# Nanobody design against an RNA-binding S4 domain-containing protein from Blastocatellia

Target: MRLDLFLKISRLIPRRSLAQRFCDSGQIFVNGMVARSAKNVKAGDLIEIRAREEIRVYRIESVPISKQISKGDAANITLLISQSALPIFLSP

Starting nanobody (both chains numbered sequentially): EVQLVESGGGLVQAGGSLRLSCAASGSISSFIRVGWYRQAPGKQRVVVASIIISGVPYYSNSVKGRFTISRDNAKNTVYLQMNSLKPEDTAVYYCWLERSRYDNYWGQGTQVTVSS

Nothing here is measured in a lab: the structures are computed, and every effect is judged from the predicted interface.

## Step 1: F31Y+I32P+Y58R+Y102D

Predicted affinity decreases sharply from the starting design, and no reliable pose emerges. Binder Phe31 has no steady contact to lose, but Ile32, Tyr58 and Tyr102 rest on target Ala75, Leu79 and Pro14, respectively. Charged side chains may suit the last two nonpolar contacts poorly.

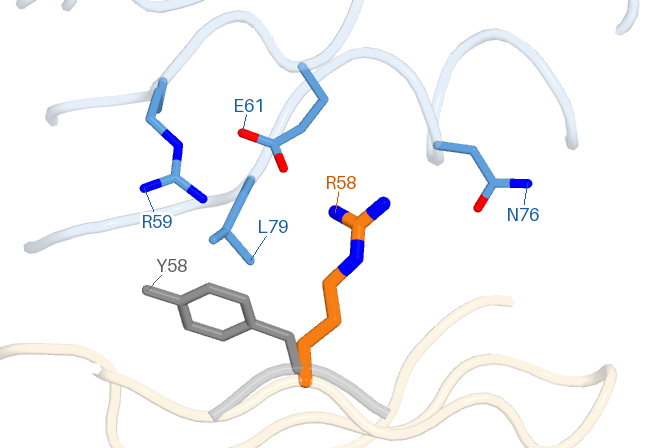
Y58R overlaid on the baseline pose near target Leu79, with old side chains gray, new ones orange and target residues blue. Throughout, dashed lines are the polar contacts of just the one model drawn; the text goes by what most predictions agree on, which may be fewer bonds.

## Step 2: S50W+I52H+S100Q+Y102Q

These replacements greatly decrease predicted affinity, leaving the pose uncertain. Binder Ser50, Ile52 and Ser100 only graze the target. Tryptophan may crowd target Leu79, while Gln102 lacks the ring that lies against target Pro14.

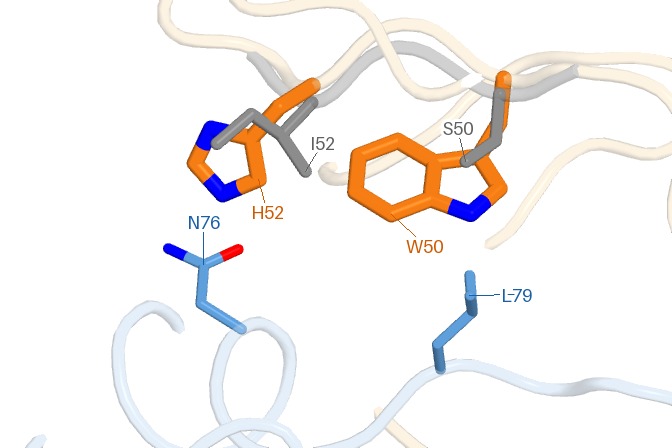
I52H and S50W overlaid on the baseline pose beside target Asn76 and Leu79.

## Step 3: R33G+S100G+Y102F

The result is a large decrease in predicted affinity, without a dependable pose. Phe102 lacks the hydroxyl of binder Tyr102, which hydrogen-bonds to the backbone of target Arg11. The glycines replace lightly contacting residues but may loosen CDR1 and CDR3.

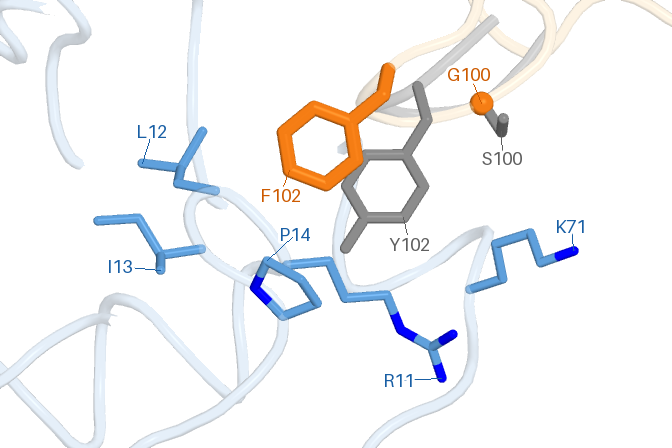
Y102F and S100G overlaid on the baseline pose near target Arg11, Pro14 and Lys71.

## Step 4: I32S+I53R+G55D

Predicted affinity increases, and this design becomes the baseline. In CDR1, Ser32 lies against target Gly72, whereas Ile32 met Ala75. Binder Ser100 also gains packing on target Lys71. Neither CDR2 position makes a steady contact before or after. The smaller serine may let the loops settle differently, but no replacement can be credited alone.

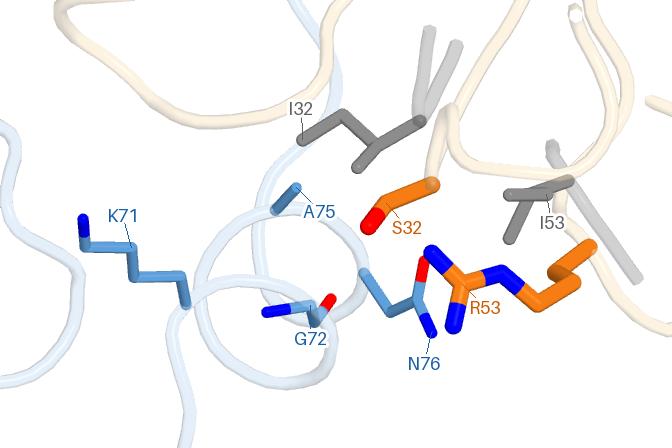
I32S and I53R with target Lys71, Gly72, Ala75 and Asn76.

## Step 5: R33T+I52S+R101M+N104D

Predicted affinity decreases steeply, and the pose cannot be trusted. In the baseline, binder Arg101 hydrogen-bonds to target Thr78 and the backbone of Ser10 and Ala74, bonds that methionine's side chain cannot donate. Thr33 and Ser52 also shorten side chains that reach target Asn76.

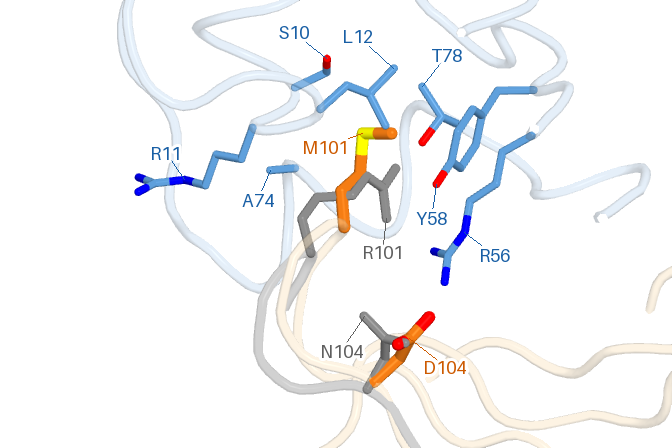
R101M and N104D overlaid on the baseline pose near target Ser10, Arg56, Ala74 and Thr78.

## Step 6: Y58I+W96H+R101K+N104D

This combination increases predicted affinity and becomes the baseline, retaining step 4's replacements. In CDR3, Asp104 forms a salt bridge with target Arg56, which Asn104 only brushed. Lys101 keeps arginine's packing on target Arg11 and Leu12 and its bond to Thr78, but now bonds to the backbone of Ala75 and Thr78 instead of Ser10 and Ala74.

Binder Ile58 preserves the contact with target Leu79, while His96 gives up most of tryptophan's contact with target Leu80. Binder Tyr102 trades its bond to target Arg11 for packing on target Arg56 and Tyr58. Binder Arg33 gains a bond to the target's Ala75 backbone, and Ser32 leaves target Gly72. The salt bridge plausibly helps, although its presence cannot be assumed sufficient: N104D also features in step 5.

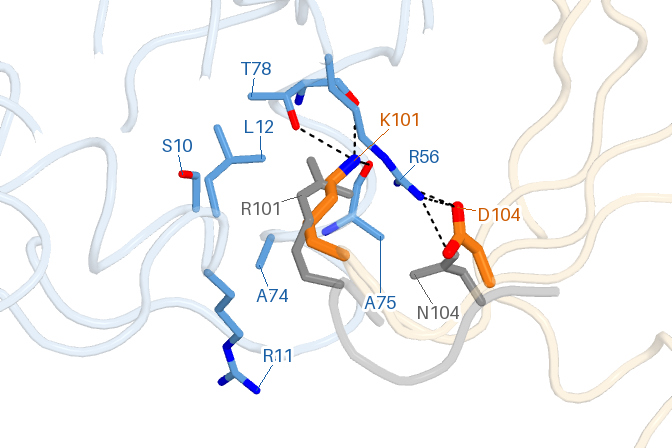
R101K and N104D with target Arg11, Leu12, Arg56, Ala75 and Thr78.

## Step 7: S50N+K101D+Y102Q

A large decrease in predicted affinity comes with a different pose. Binder Asp101 now pairs with target Lys39 and Lys42, close to the like-charged Asp45. Binder Asn50 bonds to target Arg59 and the Gly44 backbone, while Gln102 has no steady partner. Reversing the charge at 101 probably disfavors the original site.

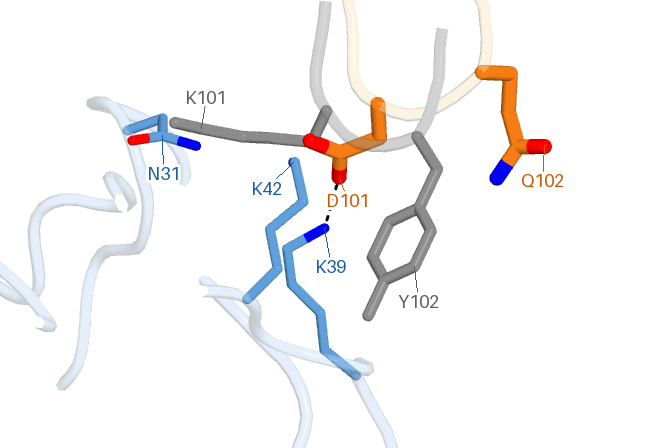
K101D and Y102Q near target Lys39 and Lys42, with the old binder overlaid on the new pose.

## Step 8: S50Y+K101Y+Y102K

No credible pose is found, and predicted affinity decreases greatly. Swapping the binder's lysine and tyrosine puts a ring where an amine bonds to the target backbone, and a positive charge near target Arg56. Both seem poorly matched.

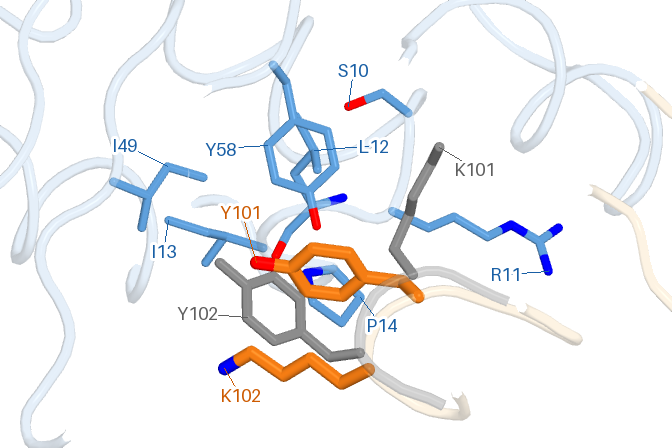
K101Y and Y102K overlaid on the baseline pose near target Arg11, Leu12 and Tyr58.

## Step 9: R33Y+I58K+K101R+D104H

Predicted affinity decreases heavily, with the pose unresolved. Binder His104 lacks the negative charge that pairs with target Arg56, and Tyr33 is unlikely to reproduce arginine's bonds to the backbone of target Ala75 and Thr78. Lys58 also brings charge to the contact with target Leu79.

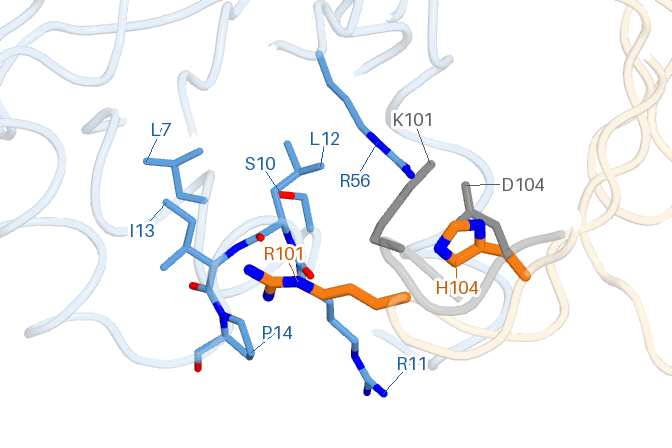
K101R and D104H overlaid on the baseline pose near target Arg11, Leu12 and Arg56.

## Step 10: H96M+Y102D+D104Y

Here predicted affinity decreases, though less drastically. Binder Tyr104 packs against target Leu80 but forfeits the salt bridge. Met96 and Asp102 find no steady partners, and binder Ile58 loses target Leu79. The new packing apparently cannot offset these losses.

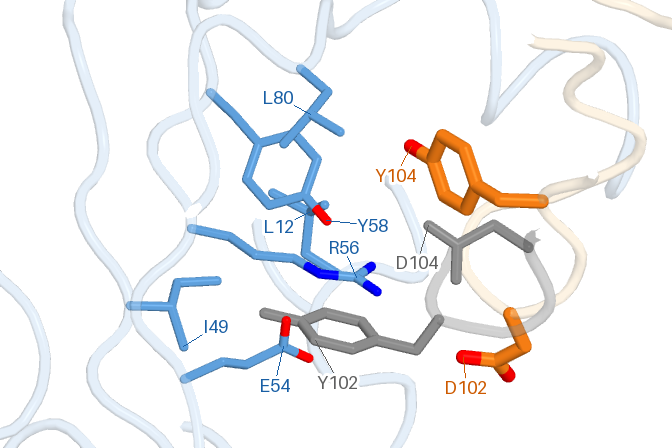
Y102D and D104Y with target Arg56, Tyr58 and Leu80.

## Step 11: R33I+S50N+I58Y+E98D

The variant shows a large decrease in predicted affinity and no reliable pose. Binder Ile33 cannot donate arginine's side-chain hydrogen bonds to the target backbone, a plausible cause. Tyrosine at binder position 58 is accommodated in earlier baselines, and Ser50 and Glu98 make only marginal contacts.

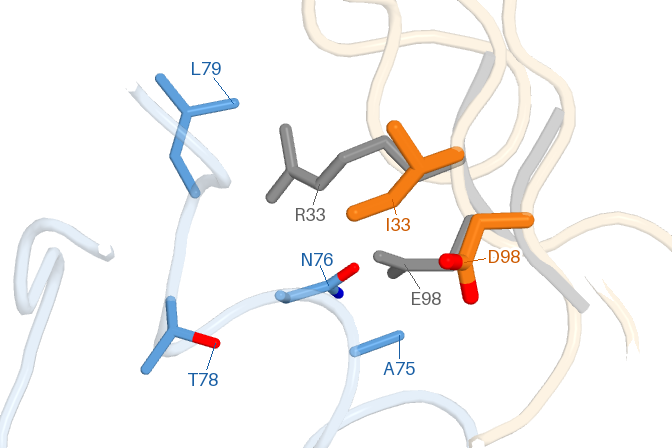
R33I and E98D overlaid on the baseline pose near target Ala75 and Thr78.

## Step 12: R33S+S50T+K101I

Predicted affinity decreases sharply, and the binder's placement is uncertain. Binder Arg33 and Lys101 both bond to the backbone of target Ala75 and Thr78. Serine is probably too short to substitute, and isoleucine's side chain has no donor.

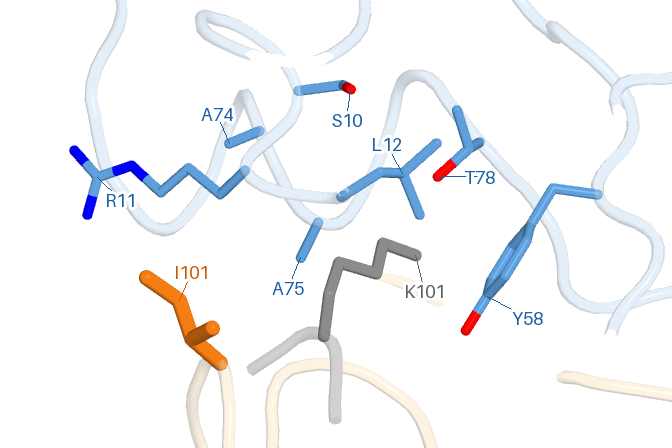
K101I overlaid on the baseline pose near target Leu12, Ala75 and Thr78.

## Step 13: S32D+S50D+I52V+I58K

These changes bring a steep decrease in predicted affinity, with no trustworthy pose. Charges arrive at binder positions 50 and 58, both beside the nonpolar target Leu79, where shedding water could be costly. Val52 also shortens the side chain resting on target Asn76.

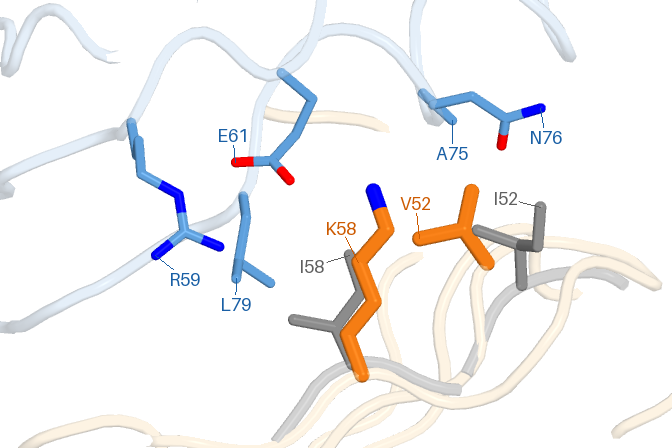
I58K and I52V overlaid on the baseline pose near target Asn76 and Leu79.

## Step 14: R33K+K101R+Y102V+D104H

Predicted affinity decreases greatly. Binder Lys33 keeps arginine's backbone bonds but not its packing on target Leu79. Arg101 still meets target Arg11 and Leu12, yet loses lysine's hydrogen bonds, and Val102 and His104 make no steady contact. At target Asn76, binder Ser32 and Arg53 gain bonds as Ile52 loses contact. The CDR3 losses probably dominate.

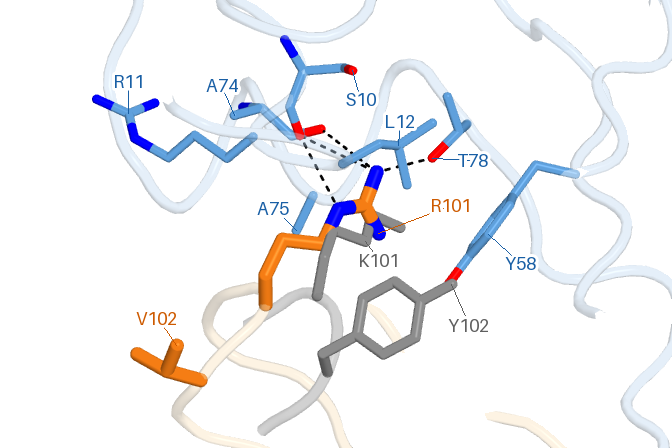
K101R and Y102V with target Arg11, Leu12, Tyr58 and Thr78.

## Step 15: S32N+R33Y+I58T+K101A

The pose is left unresolved as predicted affinity decreases sharply. Binder Ala101 cannot span the space between target Leu12 and Thr78, and Tyr33 removes the other positive side chain bonding nearby. Thr58 offers target Leu79 less nonpolar surface.

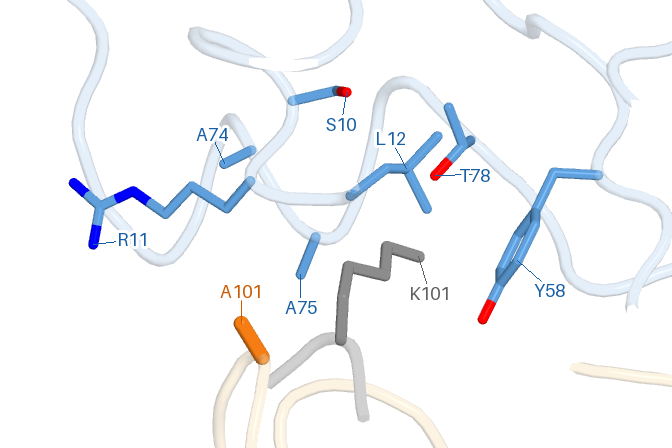
K101A overlaid on the baseline pose near target Leu12, Ala75 and Thr78.

## Step 16: S32G+I52F+I58A+Y102G

This set greatly decreases predicted affinity and yields no dependable pose. Binder Ala58 and Gly102 remove bulk that packs on target Leu79 and on target Arg56 and Tyr58, respectively. Phe52 may meanwhile crowd target Asn76.

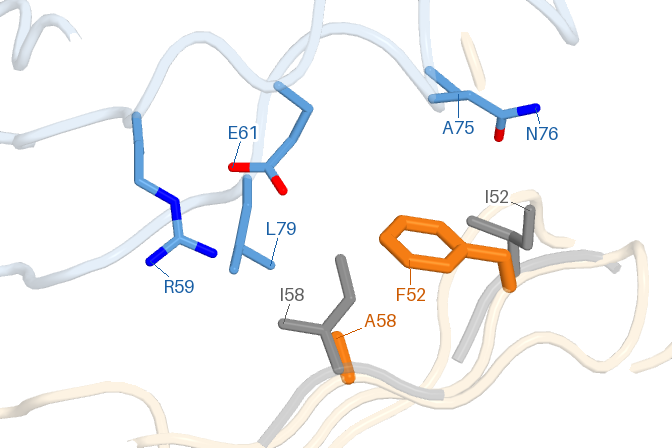
I52F and I58A overlaid on the baseline pose near target Asn76 and Leu79.

## Step 17: R33K+E98Y+Y102L

Predicted affinity decreases by a wide margin. Binder Lys33 retains the backbone bonds, Tyr98 gains packing on target Ala75, and Arg53 bonds to target Asn76. However, Leu102 has no steady contact, binder Lys101 leaves target Arg11 and Leu12, and Ile52 leaves Asn76. Hydrophobicity alone seems insufficient at 102.

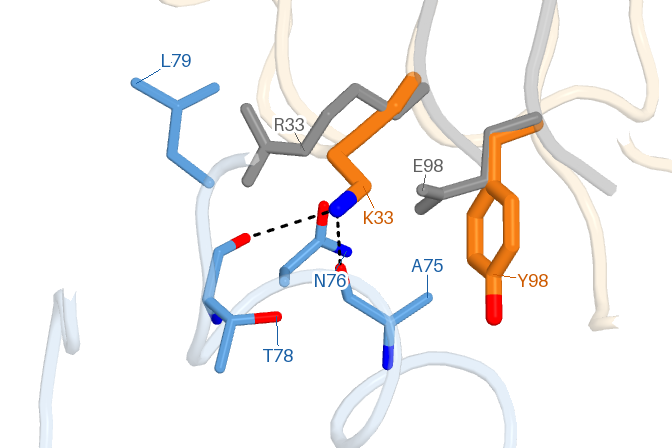
R33K and E98Y with target Ala75, Asn76, Thr78 and Leu79.

## Step 18: R33T+I58K+K101G

A large decrease in predicted affinity follows, without a credible pose. Binder Thr33 and Gly101 probably lack the reach to bond to target Ala75 and Thr78, while Lys58 places a charge beside target Leu79.

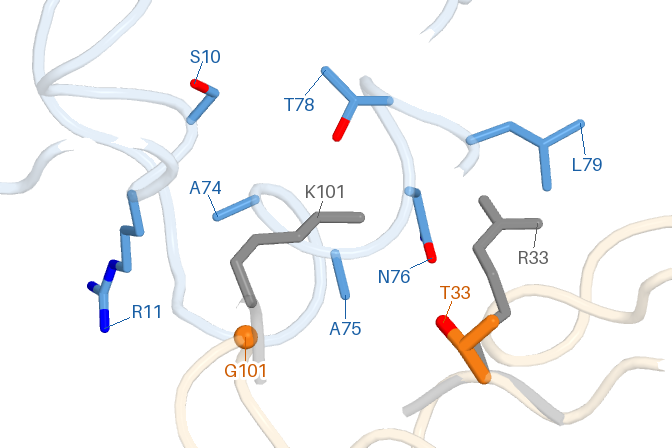
K101G and R33T overlaid on the baseline pose near target Ala75, Thr78 and Leu79.

## The final design and what the target wants

The best design comes from step 6 and carries I32S+I53R+G55D+Y58I+W96H+R101K+N104D. Its interface is confidently modelled, and its predicted affinity is far above the start's.

Final sequence: EVQLVESGGGLVQAGGSLRLSCAASGSISSFSRVGWYRQAPGKQRVVVASIIRSDVPIYSNSVKGRFTISRDNAKNTVYLQMNSLKPEDTAVYYCHLERSKYDDYWGQGTQVTVSS

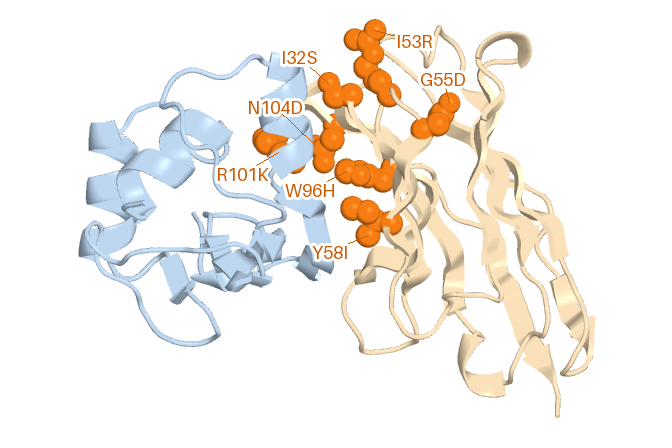
The final complex, with the target pale blue, the binder pale orange and side chains that differ from the start as orange spheres.

The predicted interface rests partly on framework residues that no step changes. Binder Arg45 and Val47 pair backbone to backbone with target Gln83 and Ile81. Binder Gln44 bonds to target Ser82, and the aromatic Tyr37 and Trp106 cover target Leu80.

In the loops, the predictions favor long, positive hydrogen-bond donors, binder Arg33 and Lys101, directed at the backbone of target Ala75 and Thr78. They favor binder Tyr102 against target Arg56 and Tyr58, with an acidic Asp104 pairing with Arg56. Nonpolar Ile58 and Ile52 on the binder suit target Leu79 and Asn76, and the small Ser50 is best kept.

The predictions disfavor short or uncharged side chains at binder positions 33 and 101, added charge beside target Leu79, and losing Tyr102 or the salt bridge. Because every step combines several replacements, these preferences are inferred from patterns, with no single position tested alone.